Researcher: A tyrosine on one of the target's helices sits at the centre of this site, where several side chains of a 64-residue minibinder converge. The target is an AraC effector-binding domain-containing protein from Bacillales.

Its sequence is: MNKRINKVFQVVGKKNKGLYSNLASEVPINAQGFMSRIDEIKNHLGVEVSLFEPKKGEDHKEGHYYVGVLVKGKMDEVPAGMEYIEISGEFVSTRGSMTVVSDLYTSLQKWSKEHGYHPTQESYFIEMYHPVEEGEEVEIYIPINSCIDNVTSKESQLVT

The starting binder is: MSLEERVERLREIFIQYAKAMIIRIEFWPLDKDEEEAEEYLEEKEEDIERSADEFVERWLEERR

Folding the sequences together gives this model.
């Protein structure tokens, strides 16, 4: 079911960089490697997550991503090669089977356009993976520009 | 489920994941419309299927 929600994600993960054209093959490999180390993360919640930097223009060929796990609470110390990442904001979201994940994105995009929700390129697209009886479900969160106009983005920079 | 059926299911899931990667990264952030997405995915179909075959081969090697 497509929805809009405010949410905070607390993640411990490994930052990677790769060509967007290679990510579909690359990310599962790196996620598998990361998950072999999950027991090093004491506060993990057992929920695998991926964070994807969206393309910012046609010539943006390489981007960052994280493979990681949800954690409970901020972590000041993380295992070697890992980072603590906290993402908060307004999202459009849906959940469904991995067997139709591309259709989930298409449906969410169409629904979002119909409701006037627009993705922001200033944050990460988020996927959470849930084992279920008949395979795996994916929970999708796409950050959006809220009701706030573009001026708010500049104001936030000044406060820091 | 036979090994052959498991392999085909895995291949189909990878194709879905690869298409989703293109949509979430290239189409949606760049405000491309549905028709542009369909045309681009058709152009990438051969590349996606080759990547799916490679992914399945790696999966089989890890099990054998």
């Amino acid at each position: 079911m497509n929805k809009r929600i405010n949410k905070v994600f607390q993640v411990v993960g490994k930052k990677n960089k790769g060509l967007y054209s290679n990510l579909a093959s690359e990310v599962p490999i790196n996620a598998q490697g990361f998950m072999s180390r999950i027991d090093e993360i004491k506060n993990h919640l057992g929920v695998e997550v991926s964070l994807f930097e969206p393309k910012k223009g046609e010539d943006h060929k390489e981007g960052h991503y994280y493979v990681g796990v949800l954690v409970k609470g901020k972590m000041d110390e993380v295992p070697a090669g890992m980072e603590y990442i906290e993402i908060s904001g307004e999202f459009v979201s849906t959940r469904g089977s991995m067997t139709v994940v591309s259709d989930l994105y298409t449906s969410l995009q169409k629904w979002s356009k119909e409701h006037g929700y627009h993705p922001t390129q200033e944050s990460y697209f988020i996927e959470m993976y849930h084992p279920v009886e008949e395979g795996e479900e994916v929970e999708i969160y796409i950050p959006i520009n809220s009701c706030i106009d573009n001026v708010t983005s500049k104001e936030s920079q000044l406060v820091t | 489920m036979s090994l052959e059926e498991r392999v085909e299911r895995l291949r189909e899931i990878f194709i879905q994941y690869a298409k989703a990667m293109i949509i979430r990264i290239e189409f949606w952030p760049l405000d491309k419309d549905e028709e542009e997405a369909e045309e681009y995915l058709e152009e990438k179909e051969e590349d996606i299927e080759r990547s799916a075959d490679e992914f399945v081969e790696r999966w089989l090697e890890e099990r054998r």

Modeller: That residue is Tyr105. The binder meets it with its first helix, which supplies most of the interface. Every structure and outcome we discuss is computed, and none is measured.

Researcher: What does p.Glu34Ile do, in the binder's second helix?

Modeller: Glu34 has no stable contact with the target. The variant scores about level with the start and is not kept. Isoleucine rests against target Gln109 and Lys110, but binder Gln16 loses a hydrogen bond to target Ser102, so gain and loss may cancel.

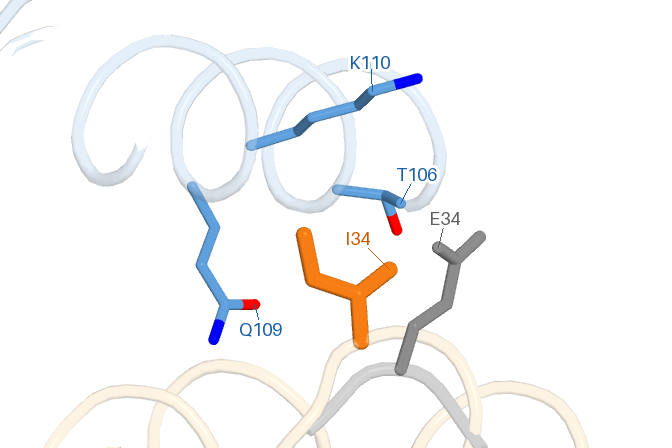
The p.Glu34Ile site, with the old side chain gray, the new one orange, and target Thr106, Gln109 and Lys110 blue. Each close-up shows one of several predicted models, with close polar atoms joined by dashes; the text counts only contacts that most of the models share.

Researcher: And p.Gln16Met, in the first helix?

Modeller: Gln16 lies against target Thr99 and Val100, hydrogen-bonding to the backbone of Val101 and Ser102 and to the Ser102 side chain. The calculation strongly disfavors the substitution. Methionine touches only Thr99, and the binder shifts, probably because a thioether cannot replace the amide's anchoring bonds.

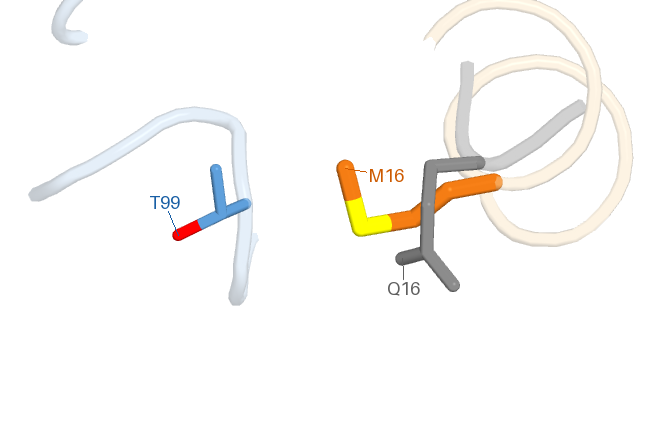
Target Thr99 beside p.Gln16Met, with the old binder laid onto the new pose.

Researcher: How about p.Arg24Gln with p.Leu30Val?

Modeller: Arg24 lies among target Phe52, Tyr105 and Phe125, with a hydrogen bond to Tyr105 and a salt bridge to Glu127. Leu30 touches target Gly57 and Glu58. This variant scores far below the start. Glutamine gives up Phe52 and both polar links, while valine has no lasting contact. Shortening either side chain could be responsible.

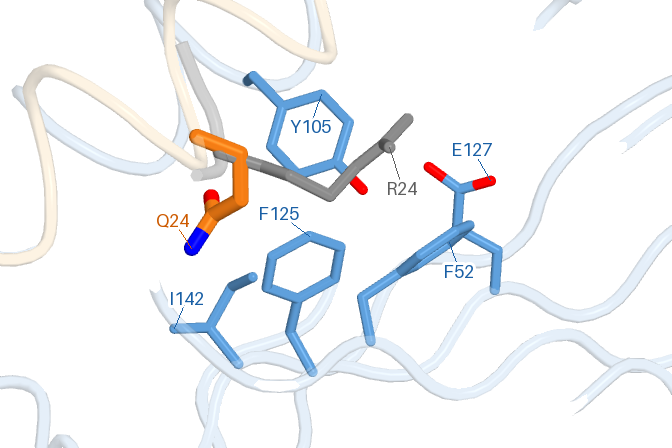
The p.Arg24Gln site with target Phe52, Tyr105, Phe125 and Glu127.

Researcher: What comes of p.Gln16Asn plus p.Glu34Asp?

Modeller: Gln16 bonds to the target around Ser102, while Glu34 is free. The pair is heavily disfavored. Asparagine still bonds to the Ser102 side chain but trades the backbone of Val101 and Ser102 for that of Thr99. Aspartate only grazes target Lys110. The shorter reach at binder position 16 is the likelier cause, though it is not isolated.

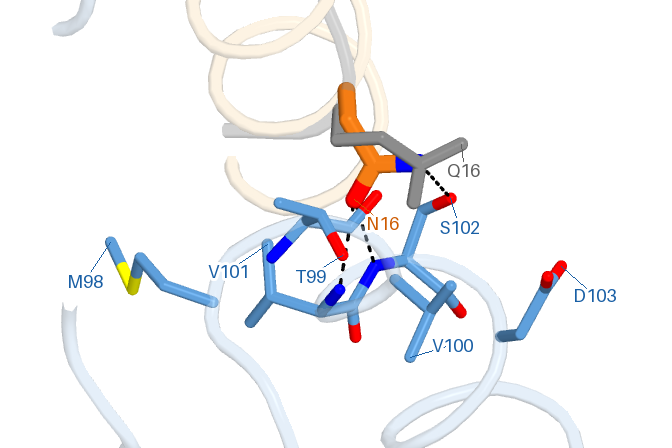
The p.Gln16Asn site with target Met98 through Asp103.

Researcher: And p.Phe14Trp together with p.Ile25Val?

Modeller: Phe14 covers target Ala24 and Ser25. Ile25 touches target Tyr20 and Lys55, sharing a backbone hydrogen bond with the latter. The result scores below the start. Tryptophan finds no settled contact, and valine retains Tyr20 and the backbone bond but stops packing against Lys55. The larger ring may fit poorly, although either change could contribute.

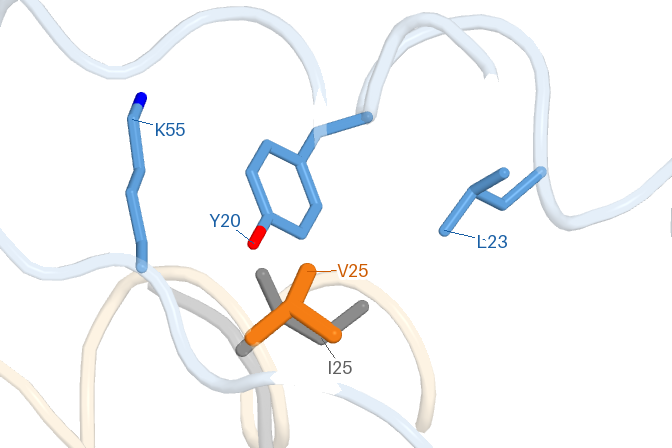
Target Tyr20, Leu23 and Lys55 around p.Ile25Val.

Researcher: What happens with p.Tyr17Arg?

Modeller: Tyr17 rests on Ala24 and Pro28 of a target helix. Arginine scores far below it. The new side chain forms salt bridges with target Glu48 and Glu136 and touches Met98 and Tyr129. These apparently cannot repay the lost ring packing and the cost of taking charges out of water.

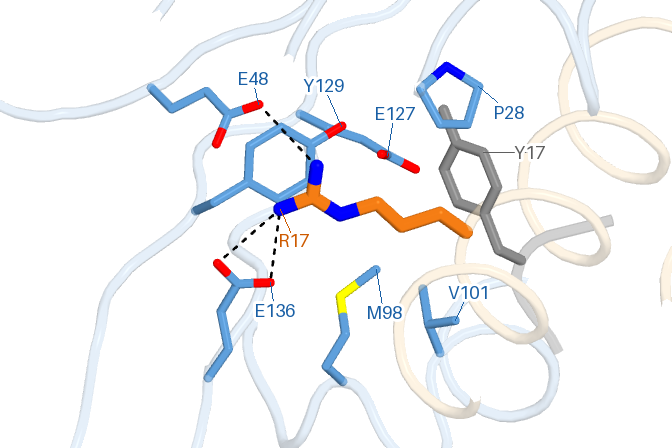
The p.Tyr17Arg site with target Pro28, Glu48, Met98, Tyr129 and Glu136.

Researcher: What about p.Ile25Thr?

Modeller: Ile25 sits against target Tyr20 and Lys55. The calculation favors threonine, making this the best design so far. It keeps Tyr20 and the Lys55 backbone bond and adds target Phe52, while binder Met21 gains target Ala24. A smaller, more polar side chain may let the helix settle closer.

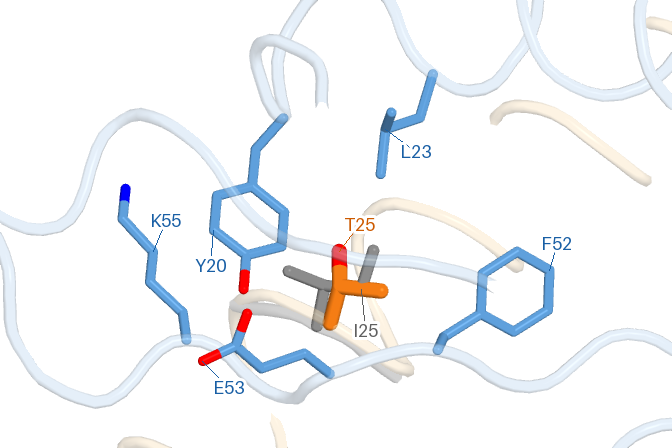
Target Tyr20, Phe52 and Lys55 around p.Ile25Thr.

Researcher: With Thr25 carried forward, how does p.Lys32Tyr fare?

Modeller: Lys32, in the binder's loop, forms a salt bridge with target Glu58. The substitution makes no appreciable difference, so lysine stays. Tyrosine leans on Glu58 and hydrogen-bonds to it, plausibly an even exchange.

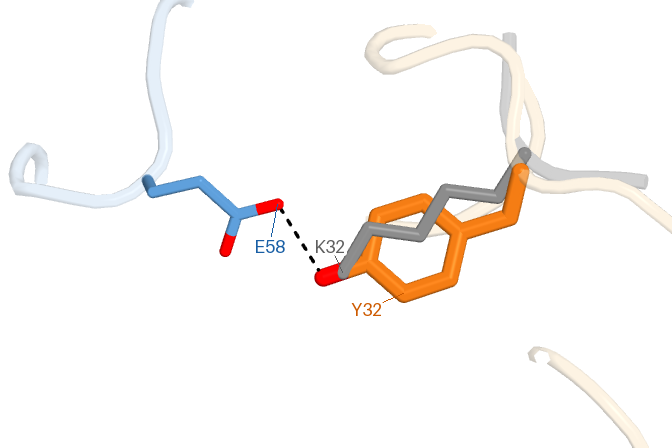
The p.Lys32Tyr site beside target Glu58.

Researcher: And p.Gln16Asp combined with p.Ser51Asp?

Modeller: Gln16 has its bonds to target Val101 and Ser102, and Ser51, in the second helix, just brushes target Ser25. The variant scores below the best design so far. Asp16 preserves the hydrogen bonds but loses target Thr99, and Asp51 remains marginal. Partly burying a charge may be costly, but the two effects cannot be separated.

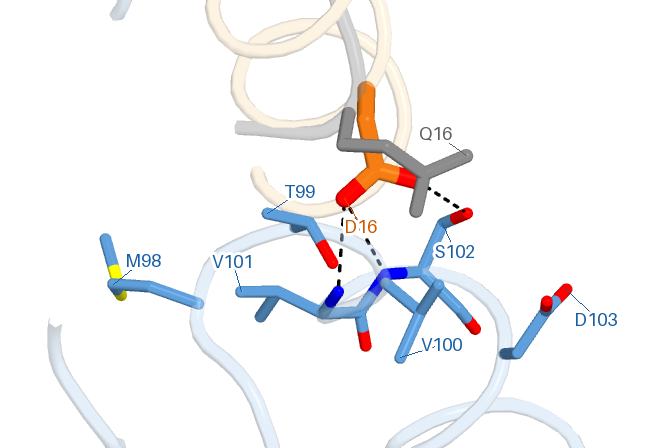
The p.Gln16Asp site with target Met98 through Asp103.

Researcher: What do p.Phe14Thr and p.Ile23His do together?

Modeller: Phe14 contacts target Ala24 and Ser25, and Ile23 contacts target Ser102 and Tyr105. The calculation disfavors the combination. Histidine touches Tyr105 and Thr106 and hydrogen-bonds to Gln109 on that target helix, while threonine has no consistent partner. Losing the phenyl ring may outweigh the new bond, though histidine could also be at fault.

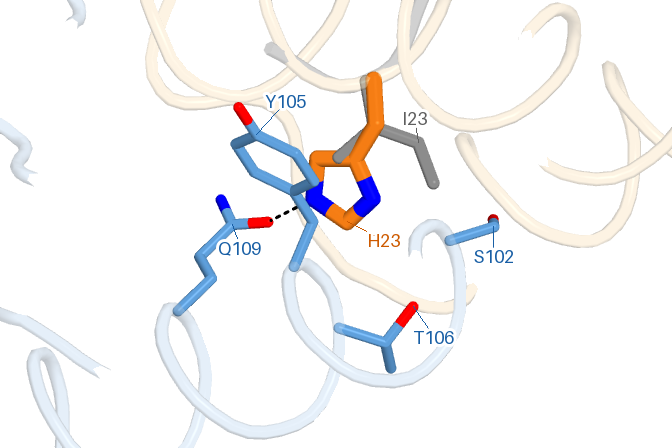
Target Ser102, Tyr105, Thr106 and Gln109 around p.Ile23His.

Researcher: How does p.Arg24His compare?

Modeller: Arg24 combines packing among the target's aromatic rings with polar links to Tyr105 and Glu127. Histidine scores below it. It still touches target Phe52, Tyr105 and Phe125 but makes neither link, suggesting that a short, rigid ring lacks the reach this position needs.

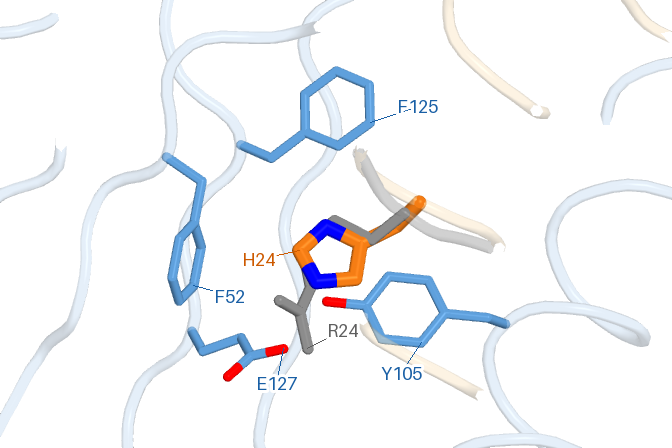
The p.Arg24His site with target Phe52, Tyr105, Phe125 and Glu127.

Researcher: And p.Phe14Asn with p.Met21Leu?

Modeller: Phe14 lies over target Ala24 and Ser25, while Met21 reaches target Leu23, Ala24 and Phe52. This pair scores far below the best design so far. Asparagine disengages, leucine misses Phe52, and binder Arg24 loses its bond to target Tyr105. Thinner hydrophobic packing at both positions is a reasonable explanation.

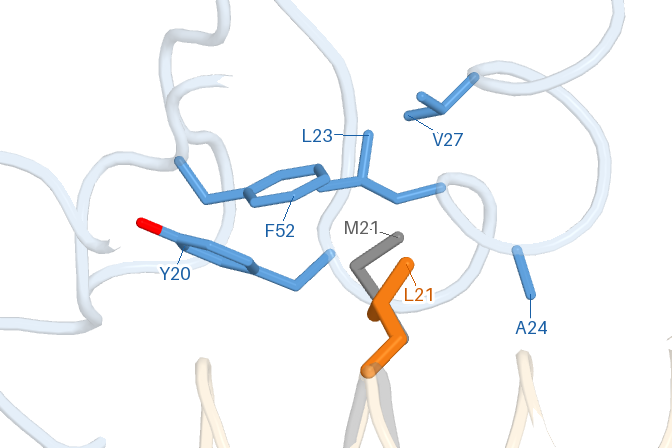
Target Leu23, Ala24 and Phe52 around p.Met21Leu.

Researcher: What about p.Trp28Ile with p.Pro29Glu?

Modeller: Trp28 sits among target Val92, Tyr105, Leu108, Gln109, Pro119 and Ile142. Pro29 touches target Pro54 and Phe125, and its backbone bonds to Gln121. The variant is favored and becomes the best design so far. Isoleucine gives up Val92 and Leu108 but gains Phe125, while glutamate keeps proline's contacts and adds a hydrogen bond to the target Lys55 backbone. That bond, a better pocket fit or removing proline from a helix might each help, so neither substitution gets sole credit.

Elsewhere, binder Tyr17 leaves target Pro28 for Met98 and a hydrogen bond to Glu127, and binder Arg24 no longer makes its polar links.

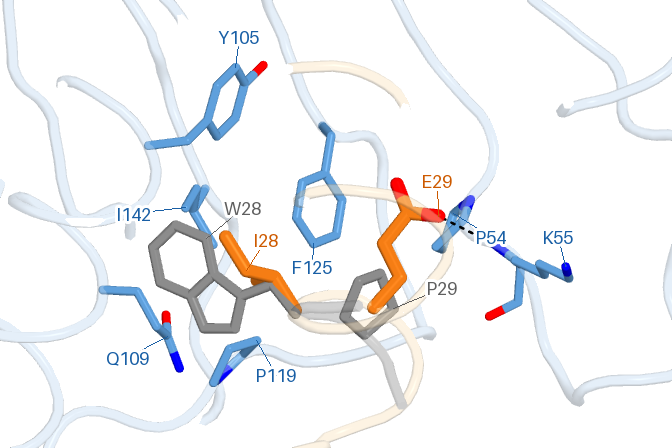
The p.Trp28Ile and p.Pro29Glu sites with target Pro54, Lys55, Tyr105, Phe125 and Ile142.

Researcher: Carrying both forward, what does p.Arg24Gln do alone?

Modeller: Arg24 now simply lies against target Phe52, Tyr105 and Phe125. Glutamine is disfavored. It retains those neighbours and even hydrogen-bonds to Tyr105, so the contacts do not explain the result.

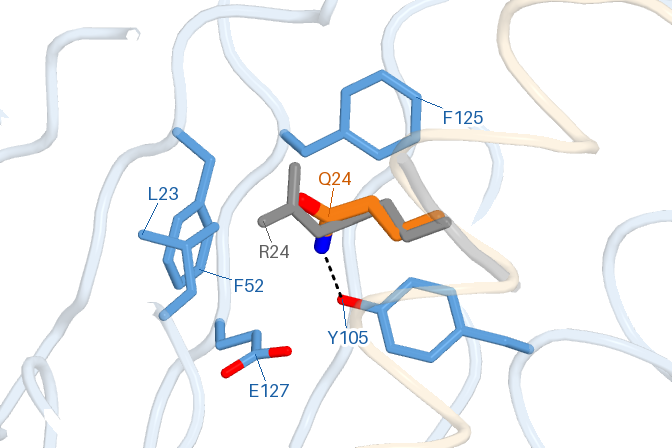
Target Phe52, Tyr105, Phe125 and Glu127 around p.Arg24Gln.

Researcher: And p.Tyr17Gln plus p.Ala18Gln?

Modeller: Tyr17 spans target Ala24, Met98 and Glu127, and Ala18 skims Ala24. The calculation strongly disfavors this variant. Gln17 keeps only Met98, and although Gln18 settles against Ala24, binder Phe14 and Phe55 lose contacts with that target helix. The missing ring, added bulk next door, or both may unseat this side of the interface.

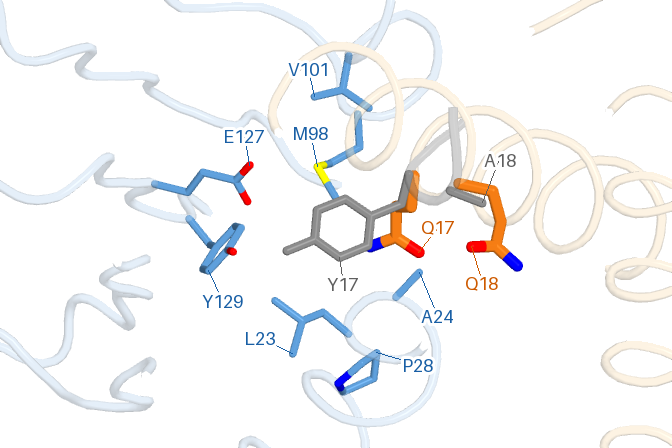
The p.Tyr17Gln and p.Ala18Gln sites with target Ala24, Pro28, Met98 and Glu127.

Researcher: What is the effect of p.Ile23Trp?

Modeller: Ile23 currently touches target Ser102 and Thr106. Tryptophan scores below it. The indole keeps Ser102 and hydrogen-bonds to Thr106, but binder Ile13 and Gln16 lose target Met98 and Thr99, respectively. Its bulk may displace the helix, at a cost that new packing elsewhere fails to cover.

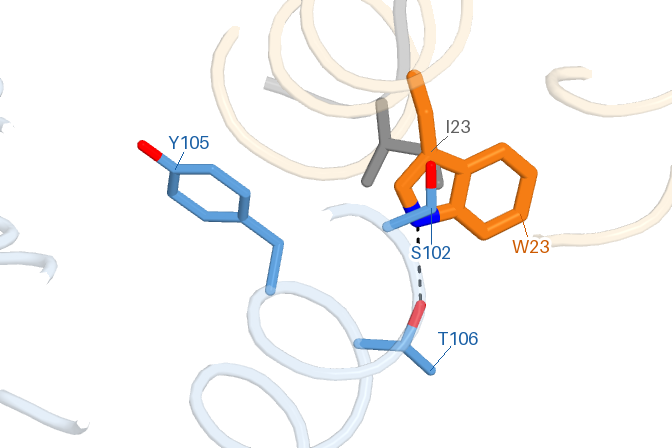
Target Ser102, Tyr105 and Thr106 around p.Ile23Trp.

Researcher: How about p.Glu29Asn?

Modeller: Glu29 contacts target Pro54 and Phe125 and bonds to Lys55 and Gln121. The two designs score about alike, and glutamate stays. Asparagine loses the Gln121 bond but preserves the packing and the bond to the Lys55 backbone, so a negative charge seems unnecessary here.

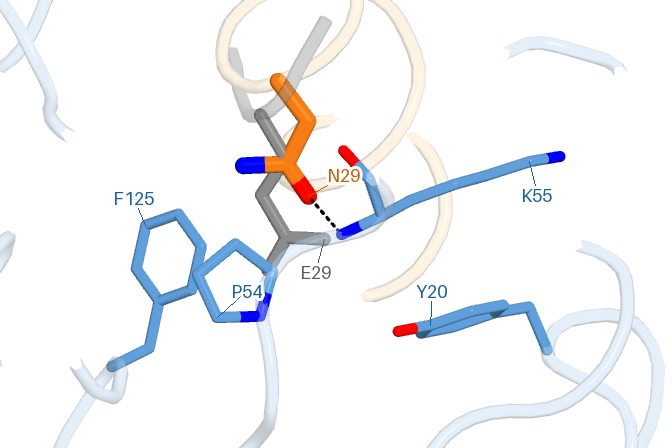
The p.Glu29Asn site with target Pro54, Lys55 and Phe125.

Researcher: And p.Arg24Met alongside p.Glu29Asn?

Modeller: Arg24 occupies the target's aromatic cluster, and Glu29 meets its Lys55 loop. The calculation has no clear preference, so the pair is not adopted. Methionine touches target Phe52, Tyr105 and Phe125, and asparagine maintains the Lys55 bond. Since p.Glu29Asn alone is neutral, a long, flexible, uncharged side chain appears able to replace arginine in this background.

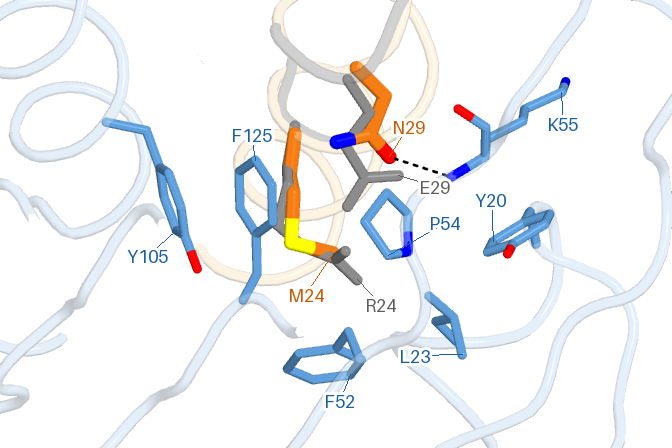
The p.Arg24Met and p.Glu29Asn sites with target Phe52, Pro54, Lys55, Tyr105 and Phe125.

Researcher: Which design comes out best overall?

Modeller: The one carrying p.Ile25Thr, p.Trp28Ile and p.Pro29Glu. It scores far above the start, and its interface is predicted with confidence.

Its sequence is: MSLEERVERLREIFIQYAKAMIIRTEFIELDKDEEEAEEYLEEKEEDIERSADEFVERWLEERR

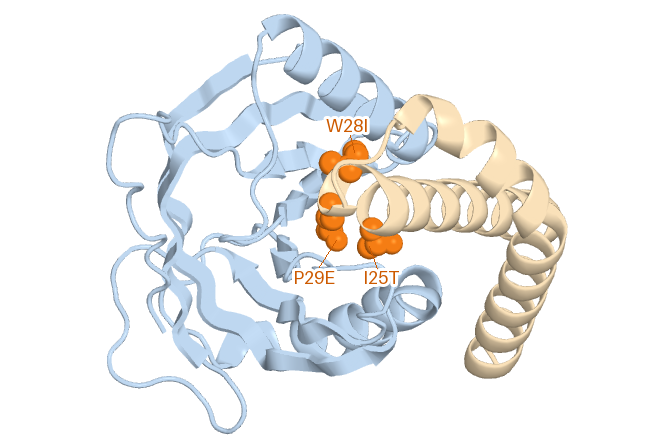
The final complex, with the target pale blue, the binder pale orange and side chains that differ from the start as orange spheres.

Researcher: So what does this target want from a binder?

Modeller: The predictions favor a helix anchored by hydrogen bonds to the target backbone at two separate sites, with close packing between them. At one, binder Gln16 reaches target Val101 and Ser102, and every variant replacing it scores lower. At the other, glutamate or asparagine at binder position 29 bonds to target Lys55.

Between them, the favored binder keeps aromatic Phe14 and Tyr17 and flexible Met21 against the target helix around Ala24, though only Tyr17 is examined alone. Binder position 24 suits a long side chain, arginine or apparently methionine, against target Phe52, Tyr105 and Phe125. Threonine is favored at binder position 25, isoleucine holds its place at 23, and isoleucine at 28 is favored together with Glu29. Positions 32 and 34 tolerate the single substitutions tried.

The calculation argues against glutamine or histidine at binder position 24, arginine at 17 and a bulky ring at 23. Extra salt bridges or hydrogen bonds do not reliably improve predicted binding when they come at the expense of existing packing.